Nanobody designs against Methanobrevibacter Cas2

A phenylalanine in a loop, directly beside an arginine, marked this site on the CRISPR-associated endoribonuclease Cas2 from Methanobrevibacter. The site continued across a helical surface rich in asparagine. All structures and outcomes were computed, and none was confirmed by experiment.

Target sequence: MYMIASLDCRFKTNQNNIENVLQHYGLRKIQSSLYAGDLSNGERKDLSENISKITRENDSVVIIPICENCYSKKLTAGREMKFKNDLYRVY

Starting nanobody: DVQLVESGGGLVQAGGSLGLSCAASGTDSDFISAGWYRQAPGKQREMVATSVLENFTNYADSAKGRFTISRDNAKNTVYLQMNSLKPEDTAVYYCNYGGFDDDDDELNYWGQGTQVTVSS

Numbering ran sequentially along each chain. Every edit was to the nanobody.

Design 1. Val52 in CDR2, which packed on the target's Asn17 and Asn20, was changed to Asn. Set against the starting design, the variant's predicted binding was far inferior. No reliable pose emerged. The position may have needed valine's branched shape, even among polar neighbours.

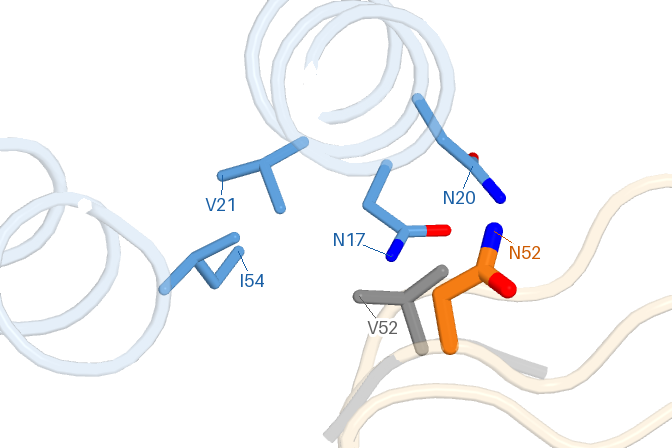
Val52 to Asn, laid onto the earlier pose near target Asn17 and Asn20, with the old side chain gray, the new one orange and target residues blue. The close-ups each come from a single predicted structure, whose polar contacts are dashed; a bond that most other predictions lack is treated as absent in the text.

Design 2. Val52 to Pro was paired with Asp104 to Leu in CDR3. Asp104 had formed a salt bridge with target Arg56 and hydrogen-bonded to the backbone of Glu57. With both edits adopted, the nanobody was predicted to bind much more loosely, and its placement was uncertain. Proline constrains the backbone and leucine cannot pair with arginine, so either could have been responsible.

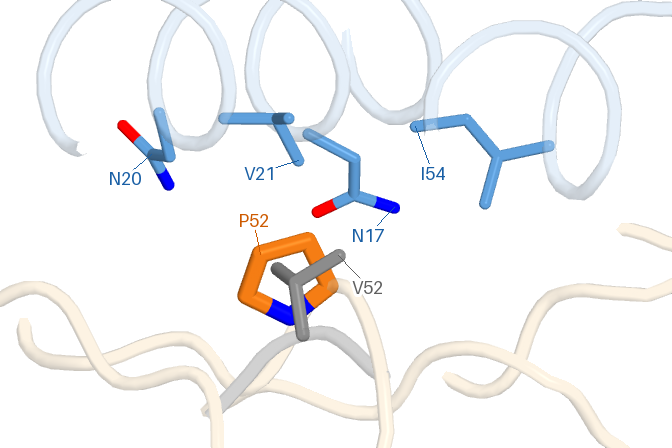
Val52 to Pro, near target Asn17, Asn20, Val21 and Ile54.

Design 3. Phe56 to His in CDR2 came with Phe100 to Leu in CDR3. Phe56 had rested on target Val21, His24, Tyr25 and Asn50, and Phe100 on Phe11, Asn14 and Arg56. The edits seemed to leave predicted affinity far lower, with no dependable pose. Both patches may have favored a broad, nonpolar ring, though the effects could not be separated.

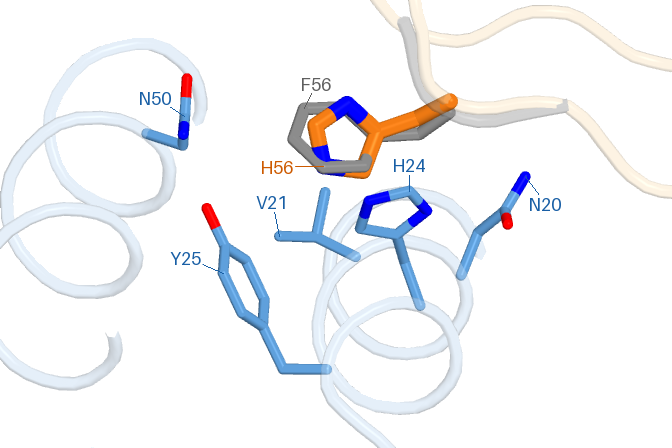
Phe56 to His, laid onto the earlier pose beside target Val21, His24 and Tyr25.

Design 4. Ser33 to Pro in CDR1 accompanied Glu106 to Asp in CDR3. Ser33 had grazed target Asn17, while Glu106 packed on Phe11 and Thr13 and hydrogen-bonded to the latter. Relative to the starting design, the pair sharply lowered predicted affinity. The complex could not be modelled confidently. Proline may have distorted CDR1, or the shorter acid may have fallen short of its partners.

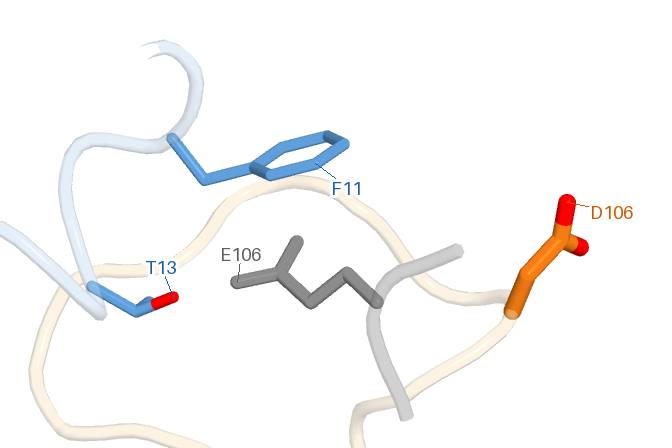
Glu106 to Asp, laid onto the earlier pose beside target Phe11 and Thr13.

Design 5. Asn58 to Asp in CDR2 was combined with Asp105 to Glu in CDR3. The old residues had only brushed target Asn20 and Arg10, respectively. With these edits present, the nanobody's hold was expected to tighten, and this became the best design so far. Glu105 formed a salt bridge with Arg10, Asp58 made no lasting contact, and the nanobody's Val52 gained packing on target Ile54. Glutamate's longer reach was a plausible explanation, but neither edit was tested alone. Both were carried forward.

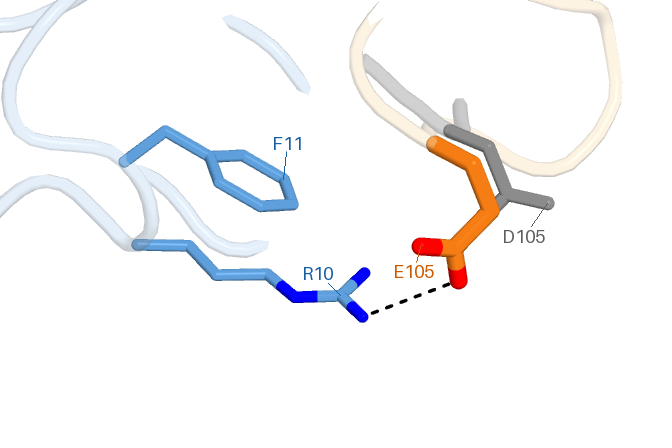
Asp105 to Glu, beside target Arg10 and Phe11.

Design 6. Leu53 to Gly in CDR2 was made with Glu106 to Gln. Leu53 had packed on target Asn50, Lys53 and Ile54, and Glu106 on Phe11 and Thr13. With both included, the nanobody was predicted to fall far short of the best design so far. It found no convincing pose. Stripping away leucine's nonpolar surface could have accounted for this, as could neutralizing the acid.

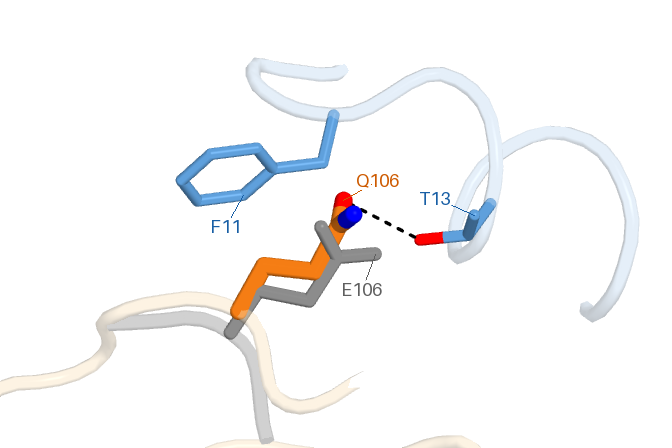
Glu106 to Gln, beside target Phe11 and Thr13.

Design 7. The edits were Ser33 to Ala and Asp104 to Glu. Ser33 lay at the fringe of target Asn17, while Asp104 paired with Arg56 and made a backbone hydrogen bond with Arg10. Against the best design so far, predicted binding was about the same, and the edits were not kept. Ala33 still grazed Asn17, and Glu104 preserved the acid's interactions while adding packing on target Glu57. Either length of acid apparently fitted.

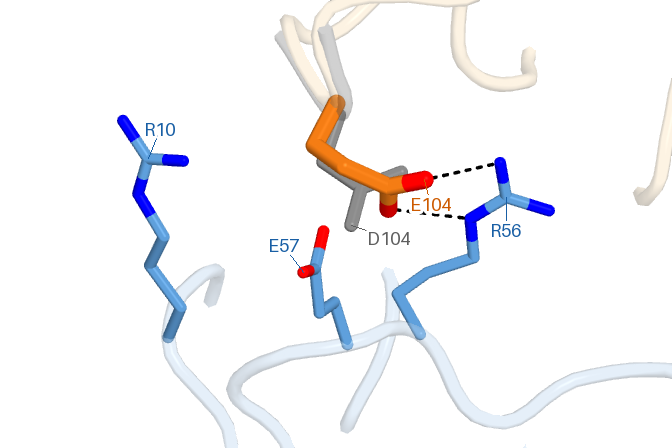
Asp104 to Glu, among target Arg10, Arg56 and Glu57.

Design 8. Ser33 to Gly was paired with Asp101 to Tyr in CDR3. The old side chains had made only glancing contact with target Asn17 and Arg56, respectively. The resulting nanobody was predicted to bind far more loosely. Tyr101 packed on target Phe11 and Arg56, but the nanobody's Phe100 lost Phe11 and Asn14, and Val52 lost Ile54. The new ring may have displaced its neighbour, a cost that new polar contacts from Asp104 and Glu106 did not appear to repay. Glycine could also have loosened CDR1.

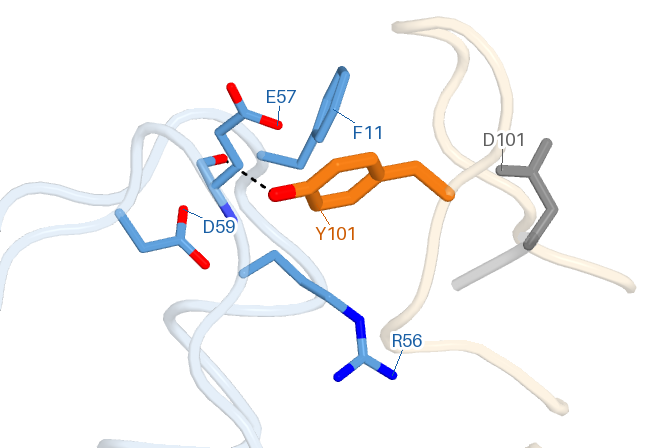
Asp101 to Tyr, near target Phe11 and Arg56, with the old binder laid onto the new pose.

Design 9. Val52, then packing on target Asn17, Asn20 and Ile54, was changed to Thr. This seemed to leave predicted affinity about where it was, and valine stayed. Thr52 hydrogen-bonded to both asparagines and still packed on Asn17 and Ile54. Threonine shares valine's branch at the first side-chain carbon, which asparagine lacks, so shape probably mattered more than polarity.

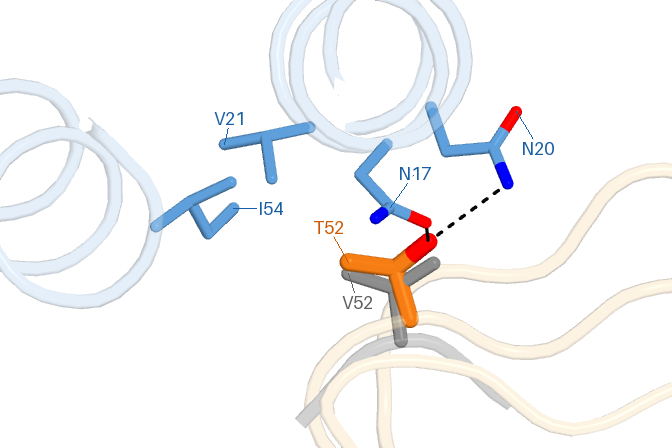
Val52 to Thr, beside target Asn17, Asn20 and Ile54.

Design 10. Gly98 in CDR3, which had no steady contact with the target, was changed to Tyr. With the best design so far as the baseline, the edit raised predicted affinity and was carried forward. Tyr98 packed on target Thr13 and Asn14. The nanobody's Ser33 gained a hydrogen bond to Asn17, while Glu106 gave up its contacts with Thr13. The ring likely filled unused space against the helix.

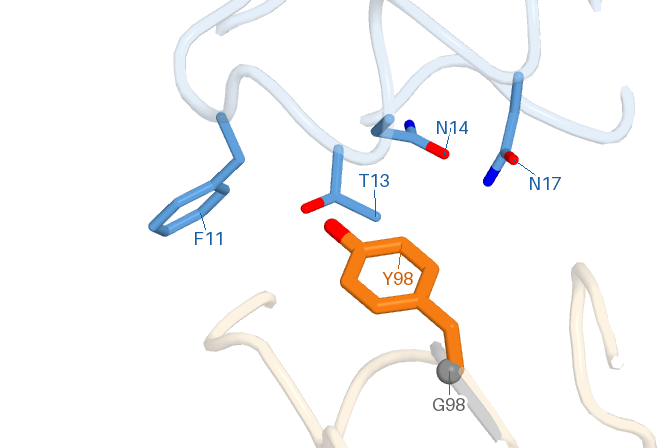
Gly98 to Tyr, beside target Phe11, Thr13, Asn14 and Asn17.

Design 11. Tyr98, lying on target Thr13 and Asn14, was changed to Leu. With leucine present, the hold was expected to loosen greatly. Leu98 kept only Thr13, although the nanobody's Glu106 regained its hydrogen bond there. A flat ring may have suited this surface better than a forked chain. The contacts did not explain so large a drop, since glycine had not reached Asn14 either.

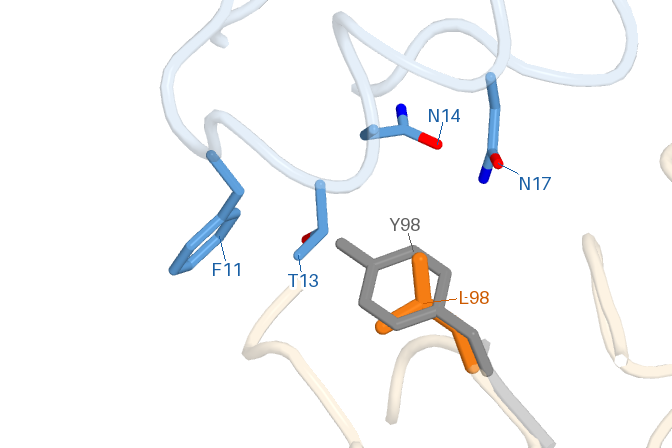
Tyr98 to Leu, beside target Thr13 and Asn14.

Design 12. Phe100 to Glu came with Asp104 to Leu. Phe100 had covered target Phe11, Asn14 and Arg56, while Asp104 packed on Arg56 and hydrogen-bonded to the Glu57 backbone. Carrying both edits, the nanobody was predicted to underperform the best design so far by a wide margin. Glu100 lost Asn14 and sat near the like charge of target Asp59. Leu104 packed only on Glu57, and the nanobody's Glu105 lost its salt bridge to Arg10. Repulsion and lost polar contacts may both have contributed.

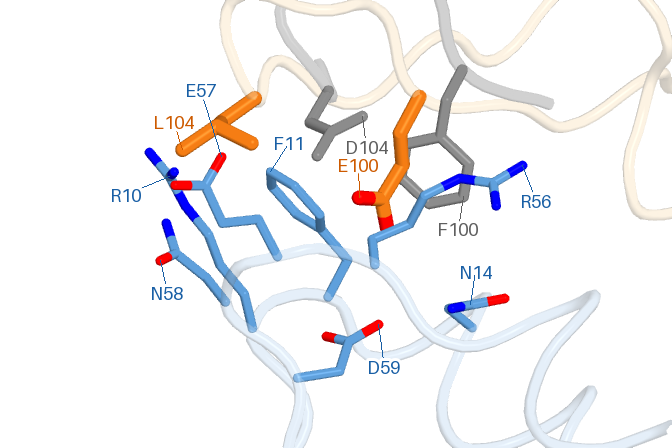
Phe100 to Glu and Asp104 to Leu, near target Phe11, Arg56, Glu57 and Asp59.

Design 13. Phe56 to Gln was combined with Phe100 to Trp, altering the rings that lay against target His24 and Tyr25 and against Phe11 and Arg56, respectively. Compared with the best design so far, predicted binding was far inferior. No trustworthy pose was obtained. Glutamine may have been too polar for its patch or tryptophan too large, and neither was isolated.

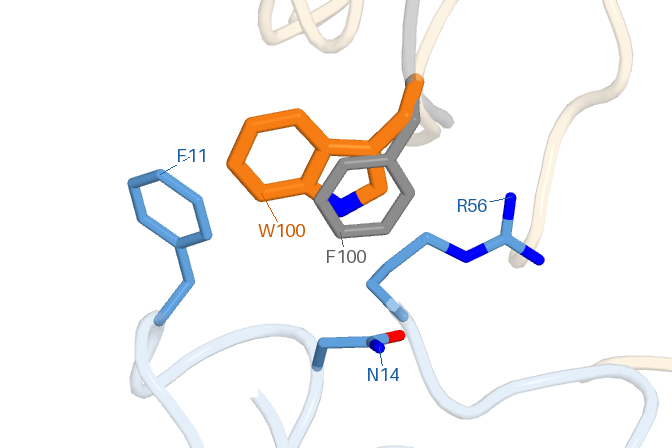
Phe100 to Trp, laid onto the earlier pose beside target Phe11, Asn14 and Arg56.

Design 14. Glu106, by then packing only on target Phe11, was changed to Arg. With this edit, the nanobody was predicted to bind more loosely. Arg106 still touched Phe11, but the nanobody's Asp104 lost its contacts with Arg56 and the Glu57 backbone, and Glu105 lost its bridge to Arg10. Reversing the charge perhaps unsettled the acidic stretch of CDR3 facing the target's arginines.

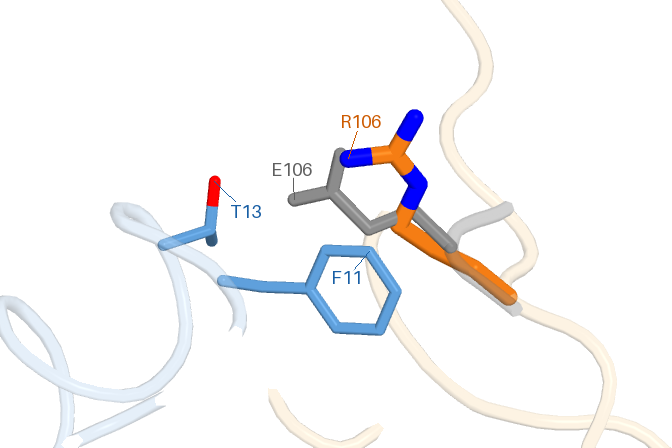
Glu106 to Arg, beside target Phe11 and Thr13.

Design 15. The edits were Phe100 to Thr and Asp104 to Lys, at positions that both packed on target Arg56. Together they appeared to leave predicted affinity lower. Thr100 hydrogen-bonded to Arg56 but no longer covered Phe11 or Asn14. Lys104 lay against target Arg10, whose salt bridge with the nanobody's Glu105 disappeared. The missing ring, the added positive charge or both were probably responsible.

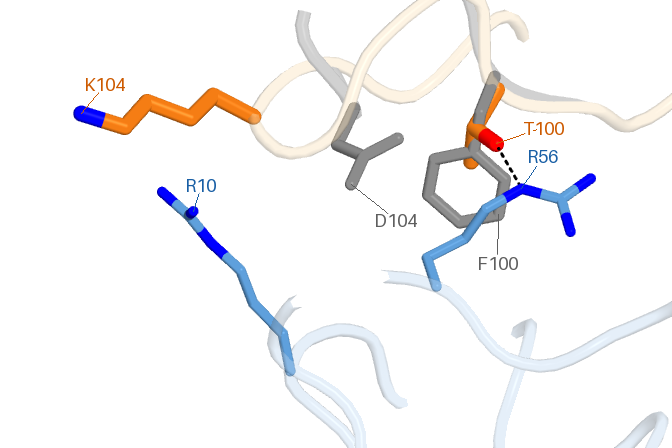
Phe100 to Thr and Asp104 to Lys, near target Arg10 and Arg56, with the old binder laid onto the new pose.

Design 16. Leu53 to Asp accompanied Tyr98 to Phe. Leu53 had rested on target Asn50, Lys53 and Ile54, and Tyr98 on Thr13 and Asn14. Relative to the best design so far, the pair lowered predicted affinity. Phe98 kept tyrosine's packing and added Phe11, whereas Asp53 only skimmed Lys53 and Ile54. Lost leucine packing seemed the likelier cause, though a role for tyrosine's hydroxyl was not excluded.

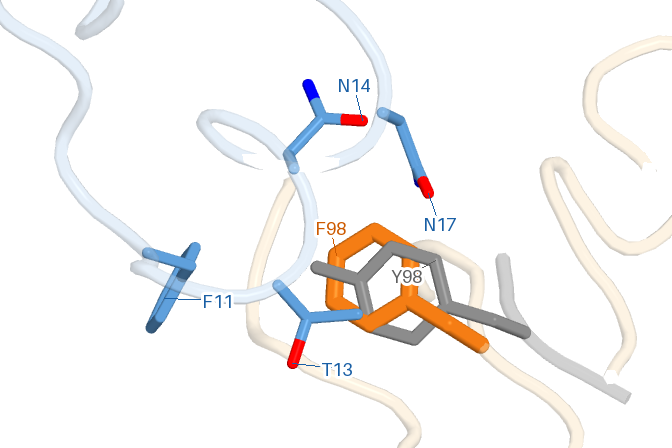
Tyr98 to Phe, beside target Phe11, Thr13 and Asn14.

Design 17. Val52, which by then packed only on target Asn17, was changed to Ile. With isoleucine present, the hold was expected to stay much the same, and the edit was not kept. Ile52 reached Asn17 and Asn20, and the nanobody's Asp58 gained a hydrogen bond to Asn20. Isoleucine branches like valine and threonine, which again suggested a preference for that shape.

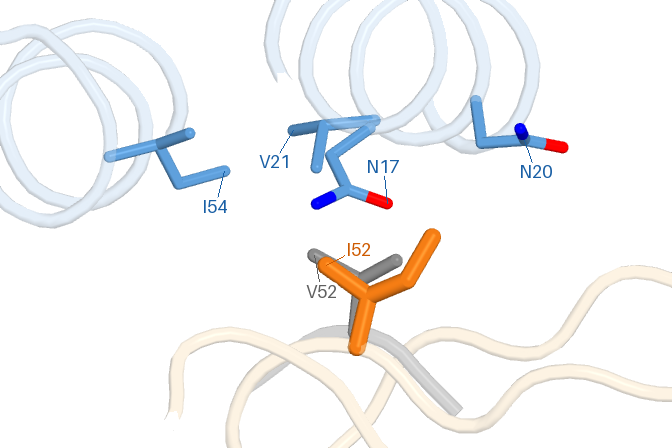
Val52 to Ile, beside target Asn17, Asn20, Val21 and Ile54.

Design 10 was the best overall, carrying Asn58 to Asp, Asp105 to Glu and Gly98 to Tyr. It was predicted to bind far better than the start, with moderate confidence in the modelled interface.

Final nanobody: DVQLVESGGGLVQAGGSLGLSCAASGTDSDFISAGWYRQAPGKQREMVATSVLENFTDYADSAKGRFTISRDNAKNTVYLQMNSLKPEDTAVYYCNYYGFDDDDEELNYWGQGTQVTVSS

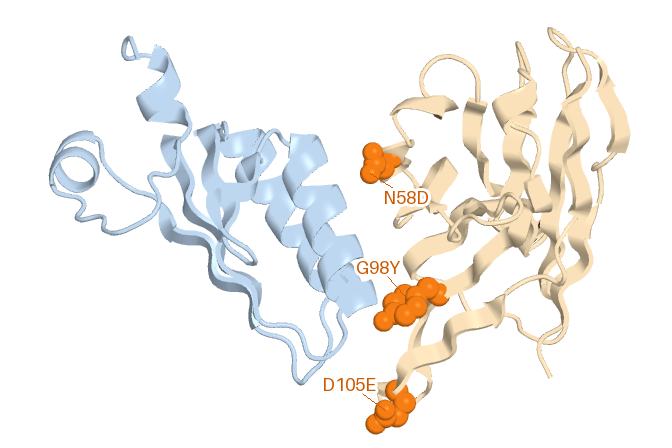
The final complex, with the target pale blue, the nanobody pale orange and side chains that differ from the start as orange spheres.

For this target, the predictions favored nonpolar packing on the helices and an aromatic, acidic CDR3. The clearest single-edit evidence supported Tyr98 against target Thr13 and Asn14, and Val, Thr or Ile at binder position 52 against Asn17. Paired edits suggested keeping the binder's Leu53 on target Asn50, Lys53 and Ile54, its Phe56 on Val21, His24 and Tyr25, and its Phe100 on Phe11, Asn14 and Arg56. The binder's Ile32 also packed on Asn17 and Ile54 but was never varied.

The favored charges were Asp or Glu at binder position 104 near target Arg56, Glu105 reaching Arg10, and Glu106 beside Phe11. The predictions disfavored Asn52, Leu98 and Arg106 in the binder. Less certainly, they argued against proline at positions 33 and 52, a second ring at 101, and a nonpolar or positive side chain at 104.